Researcher: The target is a cytidyltransferase-like protein from the Bacteroidota/Chlorobiota group: MTDKTVMASGCFDLLHAGHIAFFKTAAKYGKLHVFLGRDENLKLLKGKAPYFSQEERKFMVGAVRFVEQAYIASGMGMLDFADDMRALKPDYFIVNSDGFTPGKK

The starting minibinder is: MKTYKIIFIKGALGGILIEIEIENGDIKLLIFSKKSKSVKEIRVKSYKELVEALREVLSDLENIDEVLEFLEELFKFLEELEND

Here is the predicted structure of the unmutated complex.
Amino acid sequence: MTDKTVMASGCFDLLHAGHIAFFKTAAKYGKLHVFLGRDENLKLLKGKAPYFSQEERKFMVGAVRFVEQAYIASGMGMLDFADDMRALKPDYFIVNSDGFTPGKK
Amino acid sequence: MKTYKIIFIKGALGGILIEIEIENGDIKLLIFSKKSKSVKEIRVKSYKELVEALREVLSDLENIDEVLEFLEELFKFLEELEND
């Protein structure tokens, strides 16, 4: 475990083992801060509202052992975390390819 | 000068890990395959070359176009941040 700051972003609706494995891997690089996409942003980007609200997703992700803290992303669009990244100044940003839907939109 | 490491995870339960280190315009990729237990190192000199390298490395992804679209926007943002 290091004192580095690690940032991840995503929807994380309907948490599953793949999400937990992703957090576990990301946390190996330091203190993991996870930013949850807003309900309205996900509706715009994916065409439907998430199953769990942003507050529920924040609560669930924040309870995961590997997550230092969960947040609601401050922005909208594909890079809804941009201002959050400016503020956090992470040492690492972690991306999971499983969070992207082929051919959608 | 700000340094970012971007960690790309393909198949979180047993796939490929790509570490991308960006420092003063120098970009280094370390590609770790859990299946083959191999490491490959690639060096590129621009974000454009980085995207081209990632397209080759991730060529078997069904969602490659969506992933690269996101990464291109991310790299543009990181470039702007570097100039701030």

How does it sit?

Modeller: Its first strand pairs with the target's strand around F93 and V95, while its second helix covers the target's M78, L79, F81 and F100. Every structure and binding effect here is a computed estimate, not a measurement.

Researcher: With I to V at position 6 and K to V at position 10, does the binder become less sticky?

Modeller: No, it is predicted to be about equally sticky. Before and after, position 6 only grazes the target's F93 and V95, and position 10 its S97. The starting design remains the baseline.

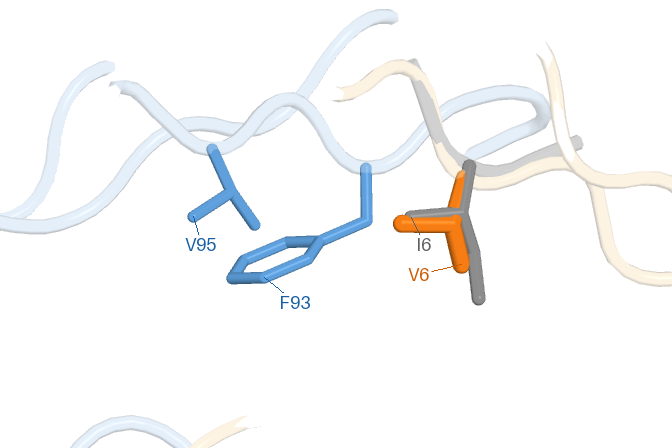
I to V at position 6 near target F93 and V95, with the old side chain gray, the new one orange and target residues blue. These views use one predicted model apiece and draw its polar contacts as dashes; the discussion ignores those that don't recur across predictions.

Researcher: Do F to H at position 70 and L to V at position 74 weaken or strengthen binding?

Modeller: They weaken it in the prediction. Binder F70 nestles among the target's M78, L79, F81, F93, V95 and F100. Histidine hydrogen-bonds to the M78 backbone but keeps only M78 and F100, while the shorter valine loses target F81. Together they probably underfill this greasy patch.

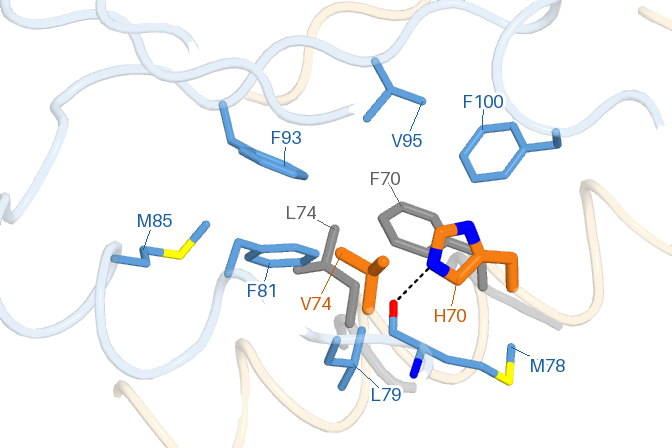
F to H at position 70 and L to V at position 74, with target M78, F81, F93 and F100.

Researcher: What happens with L to F at position 74 and F to Q at position 77?

Modeller: Predicted binding decreases. The new F74 adds target M85, but Q77 gives up packing against A82, M85 and R86 for a hydrogen bond to R86. Binder F70 also loses target F93. A polar bond may be poor compensation for the ring, though crowding at 74 could contribute.

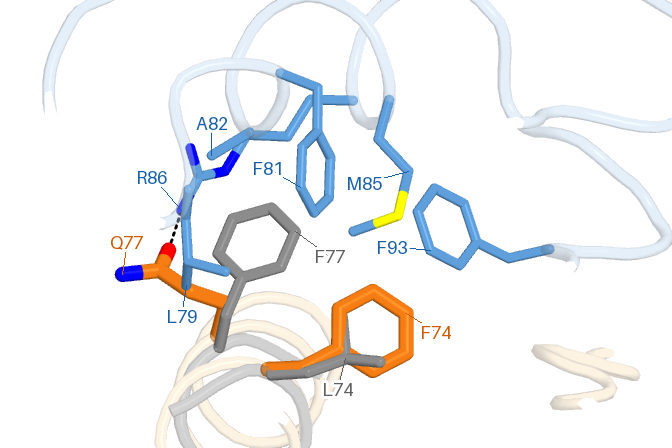
L to F at position 74 and F to Q at position 77, with target A82, M85 and R86.

Researcher: Does binding survive I to V at position 7 and E to D at position 69?

Modeller: Yes, it is modelled as roughly intact, so the baseline stays. Valine loses target Y92 but keeps Y29, I94 and the strand pairing. Aspartate draws back from target M78, apparently at little cost.

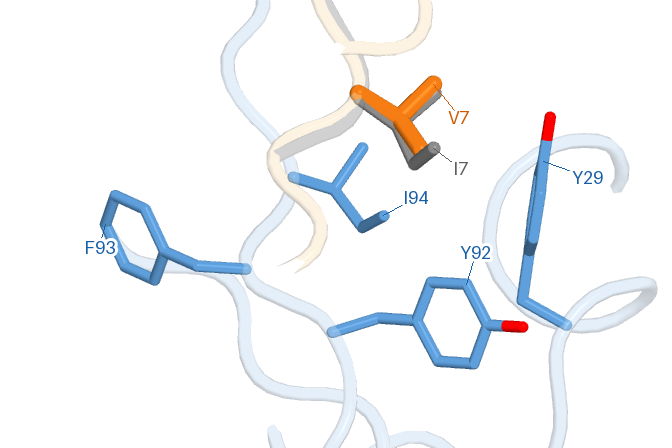
I to V at position 7, with target Y29, Y92 and I94.

Researcher: Can I to Y at position 7 with F to M at position 70 out-bind the baseline?

Modeller: No, it is expected to fall short. Tyrosine keeps isoleucine's partners, though binder E19 loses its hydrogen bond to target Y29. Methionine misses the target's F81, F93 and V95, suggesting that a flexible chain fills this patch less well than phenylalanine.

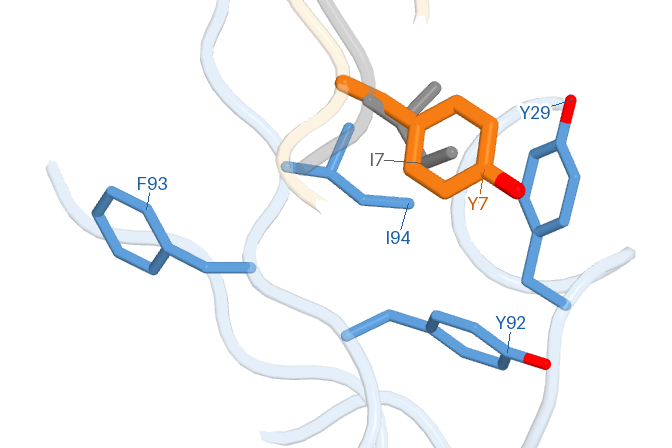
I to Y at position 7, with target Y29, Y92 and I94.

Researcher: Are F to I at position 8 and D to E at position 84 deleterious?

Modeller: No, they are predicted to be advantageous, and this variant becomes the baseline. The longer glutamate forms a salt bridge with target R86, which aspartate only brushed. Isoleucine makes less contact with target V95 and S97, but binder I9 gains a backbone hydrogen bond to S97. Either edit could be responsible.

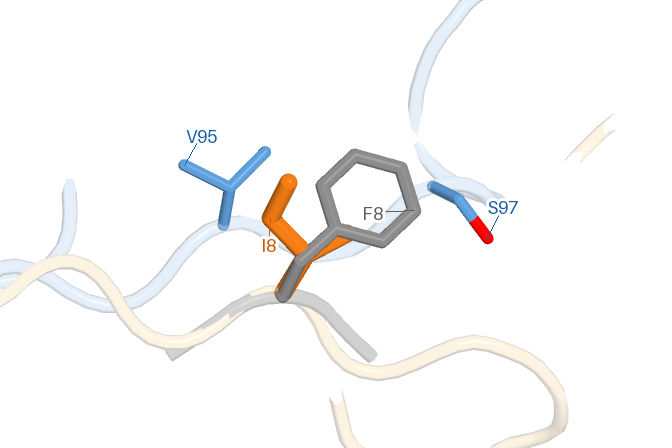
F to I at position 8, with target V95 and S97.

Researcher: With I to W at position 9 and E to D at position 19, is the binder less sticky?

Modeller: Yes, far less, by prediction. Binder I9 fits against the target's F22, T25 and I94. Tryptophan loses I94 and spreads toward A21 and N96, perhaps too bulky for the spot. The shorter D19 also loses its hydrogen bond and packing with target Y29.

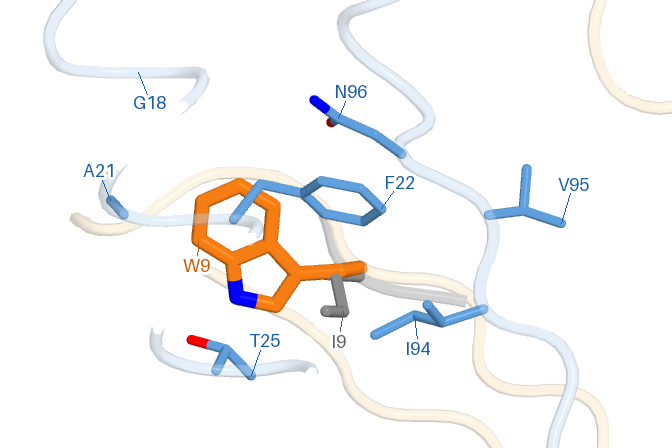
I to W at position 9, with target A21, F22, T25, I94 and N96.

Researcher: Do K to G at position 10 and F to Y at position 77 weaken or strengthen binding?

Modeller: Neither; computed binding is about steady, and the baseline stays. Position 10 remains peripheral. Tyrosine keeps a ring against the target's L79, A82 and M85, losing R86 but hydrogen-bonding to the A82 backbone.

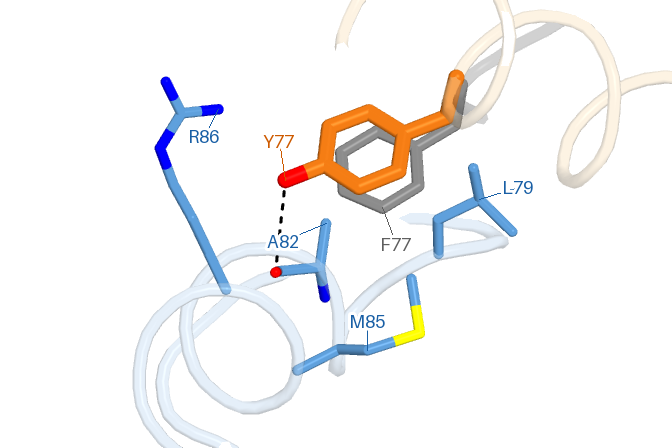
F to Y at position 77, with target L79, A82, M85 and R86.

Researcher: What happens with E to L at position 62 and L to H at position 74?

Modeller: Predicted binding drops sharply. Position 62 slips back from target P102, while histidine still meets target F81 and F93. The contacts hardly explain so large a fall, but burying a polar ring against hydrophobic ones may be costly.

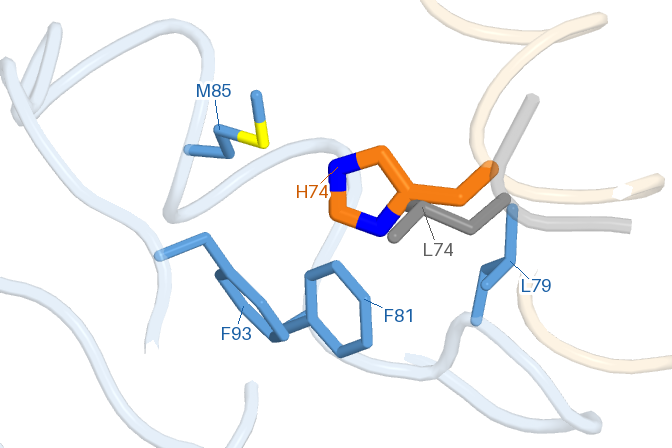
L to H at position 74, with target F81 and F93.

Researcher: Does binding survive E to K at position 69 and E to Q at position 73?

Modeller: Yes, about intact in the model, leaving the baseline unchanged. Both still lean on target M78, and 73 on L79, although binder N63 and E66 shed some contacts. Negative charge seems dispensable at these edited positions.

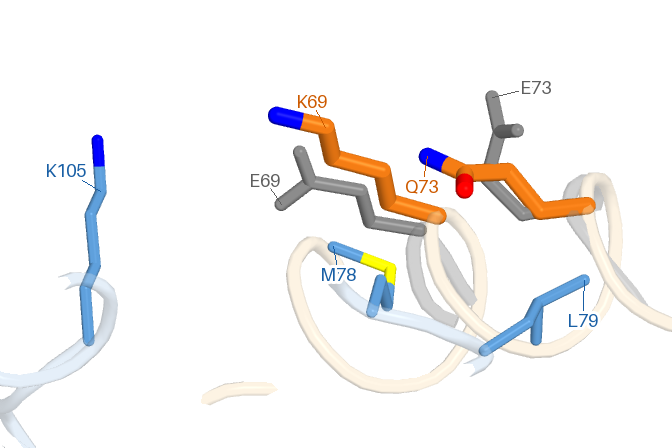
E to K at position 69 and E to Q at position 73, with target M78 and L79.

Researcher: Can E to D at both positions 19 and 62 out-bind the baseline?

Modeller: No, its predicted binding is weaker. D19 again loses target Y29, and D62 scarcely reaches target P102. Aspartate has the same charge as glutamate but one less carbon, so reach is the likely issue.

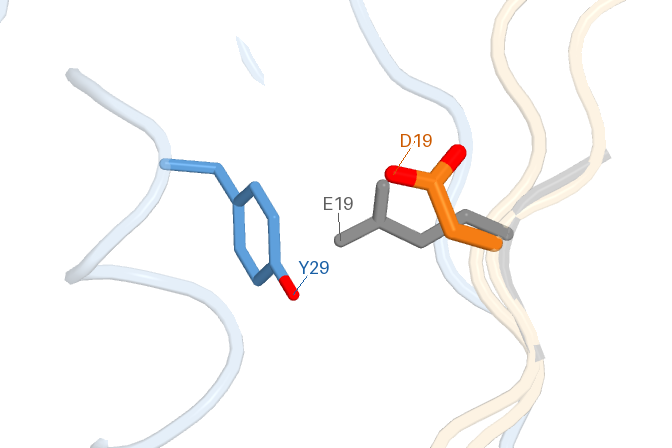
E to D at position 19, with target Y29.

Researcher: Are K to R at position 10 and N to S at position 63 deleterious?

Modeller: No, they are computed to be about neutral and are not kept. Arginine merely skims target S97 and D98. Serine loses asparagine's hydrogen bonds to the target's S97 and F100 backbone but stays against F100 and P102, so those bonds appear expendable.

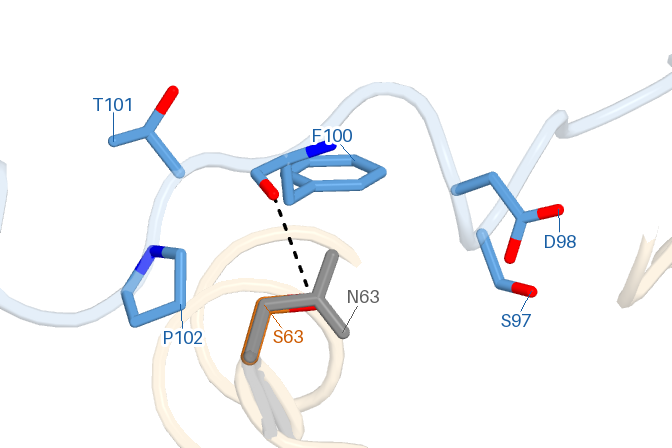
N to S at position 63, with target S97, F100 and P102.

Researcher: With E to V at position 62 and E to D at position 84, is the binder less sticky?

Modeller: Yes, less sticky in the prediction. Valine maintains contact with target P102, whereas returning to aspartate breaks the salt bridge to target R86. That points to position 84, without isolating it.

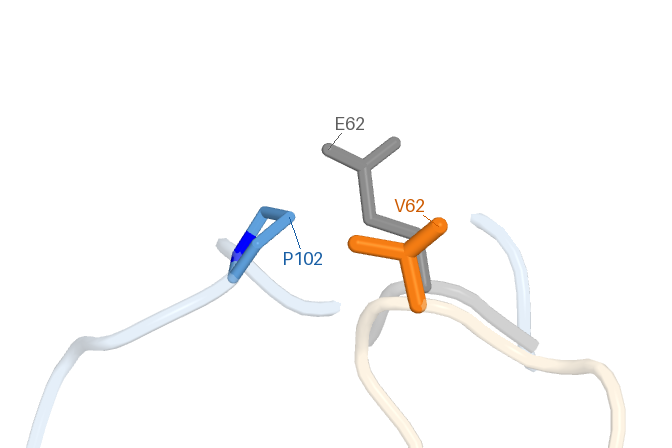
E to V at position 62, with target P102.

Researcher: Do L to F at position 81 and E to M at position 84 weaken or strengthen binding?

Modeller: They are expected to weaken it. Phenylalanine rests against target R86 as leucine did, but uncharged methionine cannot form the salt bridge. Length alone seems insufficient at 84.

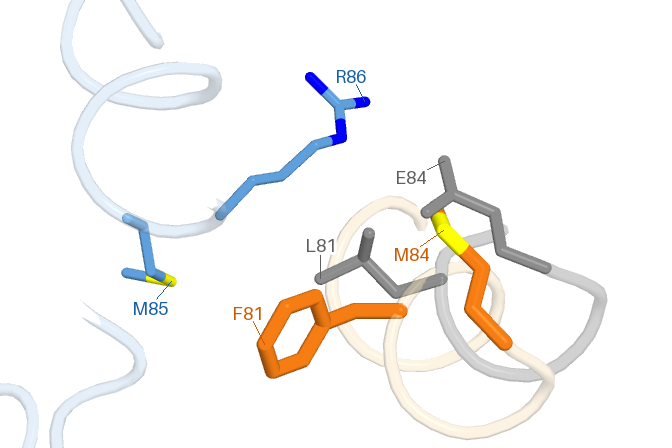
L to F at position 81 and E to M at position 84, with target M85 and R86.

Researcher: What happens with I to V at position 7 and K to V at position 10?

Modeller: Predicted binding increases, making this the baseline. V7 keeps the strand pairing, target Y29 and I94, but not Y92, and V10 stays marginal to target S97. Valine favors strands, but the contacts don't explain the gain, and both edits appeared earlier in variants that tied.

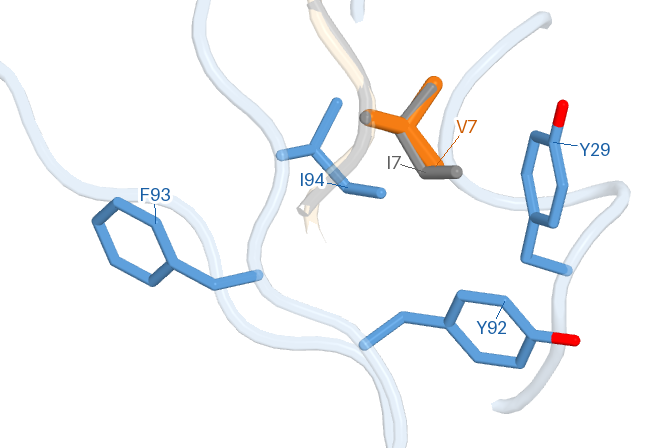
I to V at position 7, with target Y29, Y92 and I94.

Researcher: Does binding survive E to D at position 62 and L to Y at position 78?

Modeller: Yes, and it improves in the model, so both edits join the baseline. D62 retreats from target P102, while tyrosine settles against target M85, which leucine hardly reached. That aromatic contact with methionine is the likelier contributor.

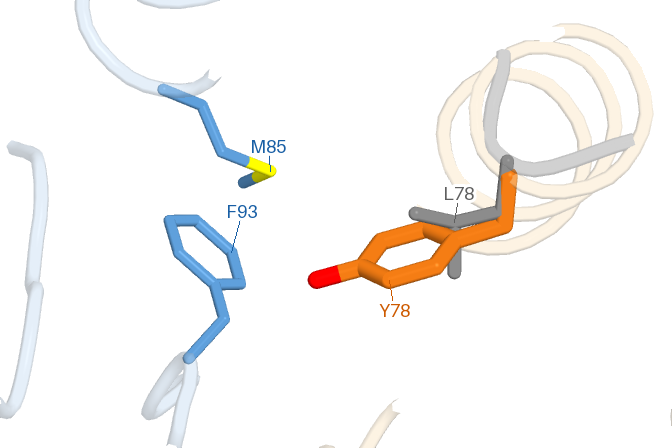
L to Y at position 78, with target M85 and F93.

Researcher: Can V to T at position 7 with E to D at position 66 out-bind the baseline?

Modeller: No, it is predicted to fall short. In this baseline, V7 meets the target's Y29, Y92 and I94; the similarly sized but polar threonine keeps only Y29 and the strand pairing. D66 trades target T101, P102 and a hydrogen bond to the G103 backbone for contact with F100. Either loss could matter.

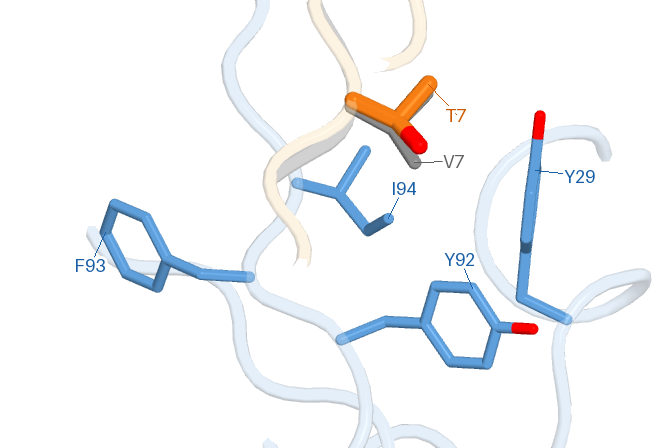
V to T at position 7, with target Y29, Y92 and I94.

Researcher: Which design is best overall?

Modeller: The baseline carrying V7, I8, V10, D62, Y78 and E84. It has a confidently modelled interface and is predicted to bind far better than the start: MKTYKIVIIVGALGGILIEIEIENGDIKLLIFSKKSKSVKEIRVKSYKELVEALREVLSDLDNIDEVLEFLEELFKFYEELENE

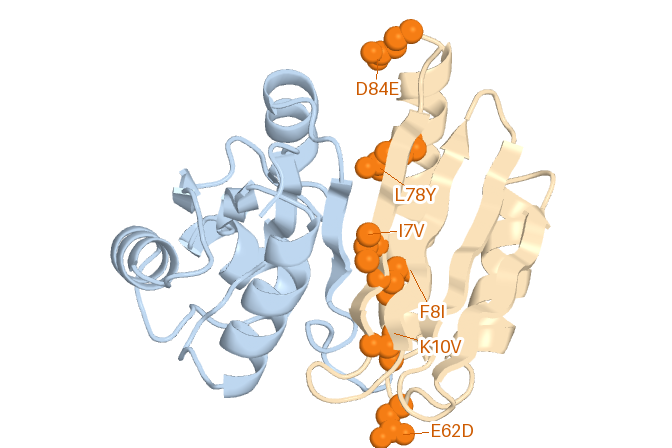
The final complex, with the target pale blue, the binder pale orange and side chains that differ from the start as orange spheres.

Researcher: What does this target want from a binder?

Modeller: With the caution that the edits came in pairs, the predictions favor a strand paired along target F93 to S97, with compact hydrophobic side chains at binder positions 7 and 9. On the helix, they favor F70 and L74 over the target's F81 and F93, and aromatic rings at 77 and 78 beside its M85. Around the edge, they favor glutamates at 19, 66 and 84, reaching the target's Y29, G103 backbone and R86 respectively. Binder positions 10, 63, 69 and 73 look more tolerant. They argue against polar replacements at 7, 70 and 74, glutamine at 77, tryptophan at 9, and shortening those edge glutamates to aspartate.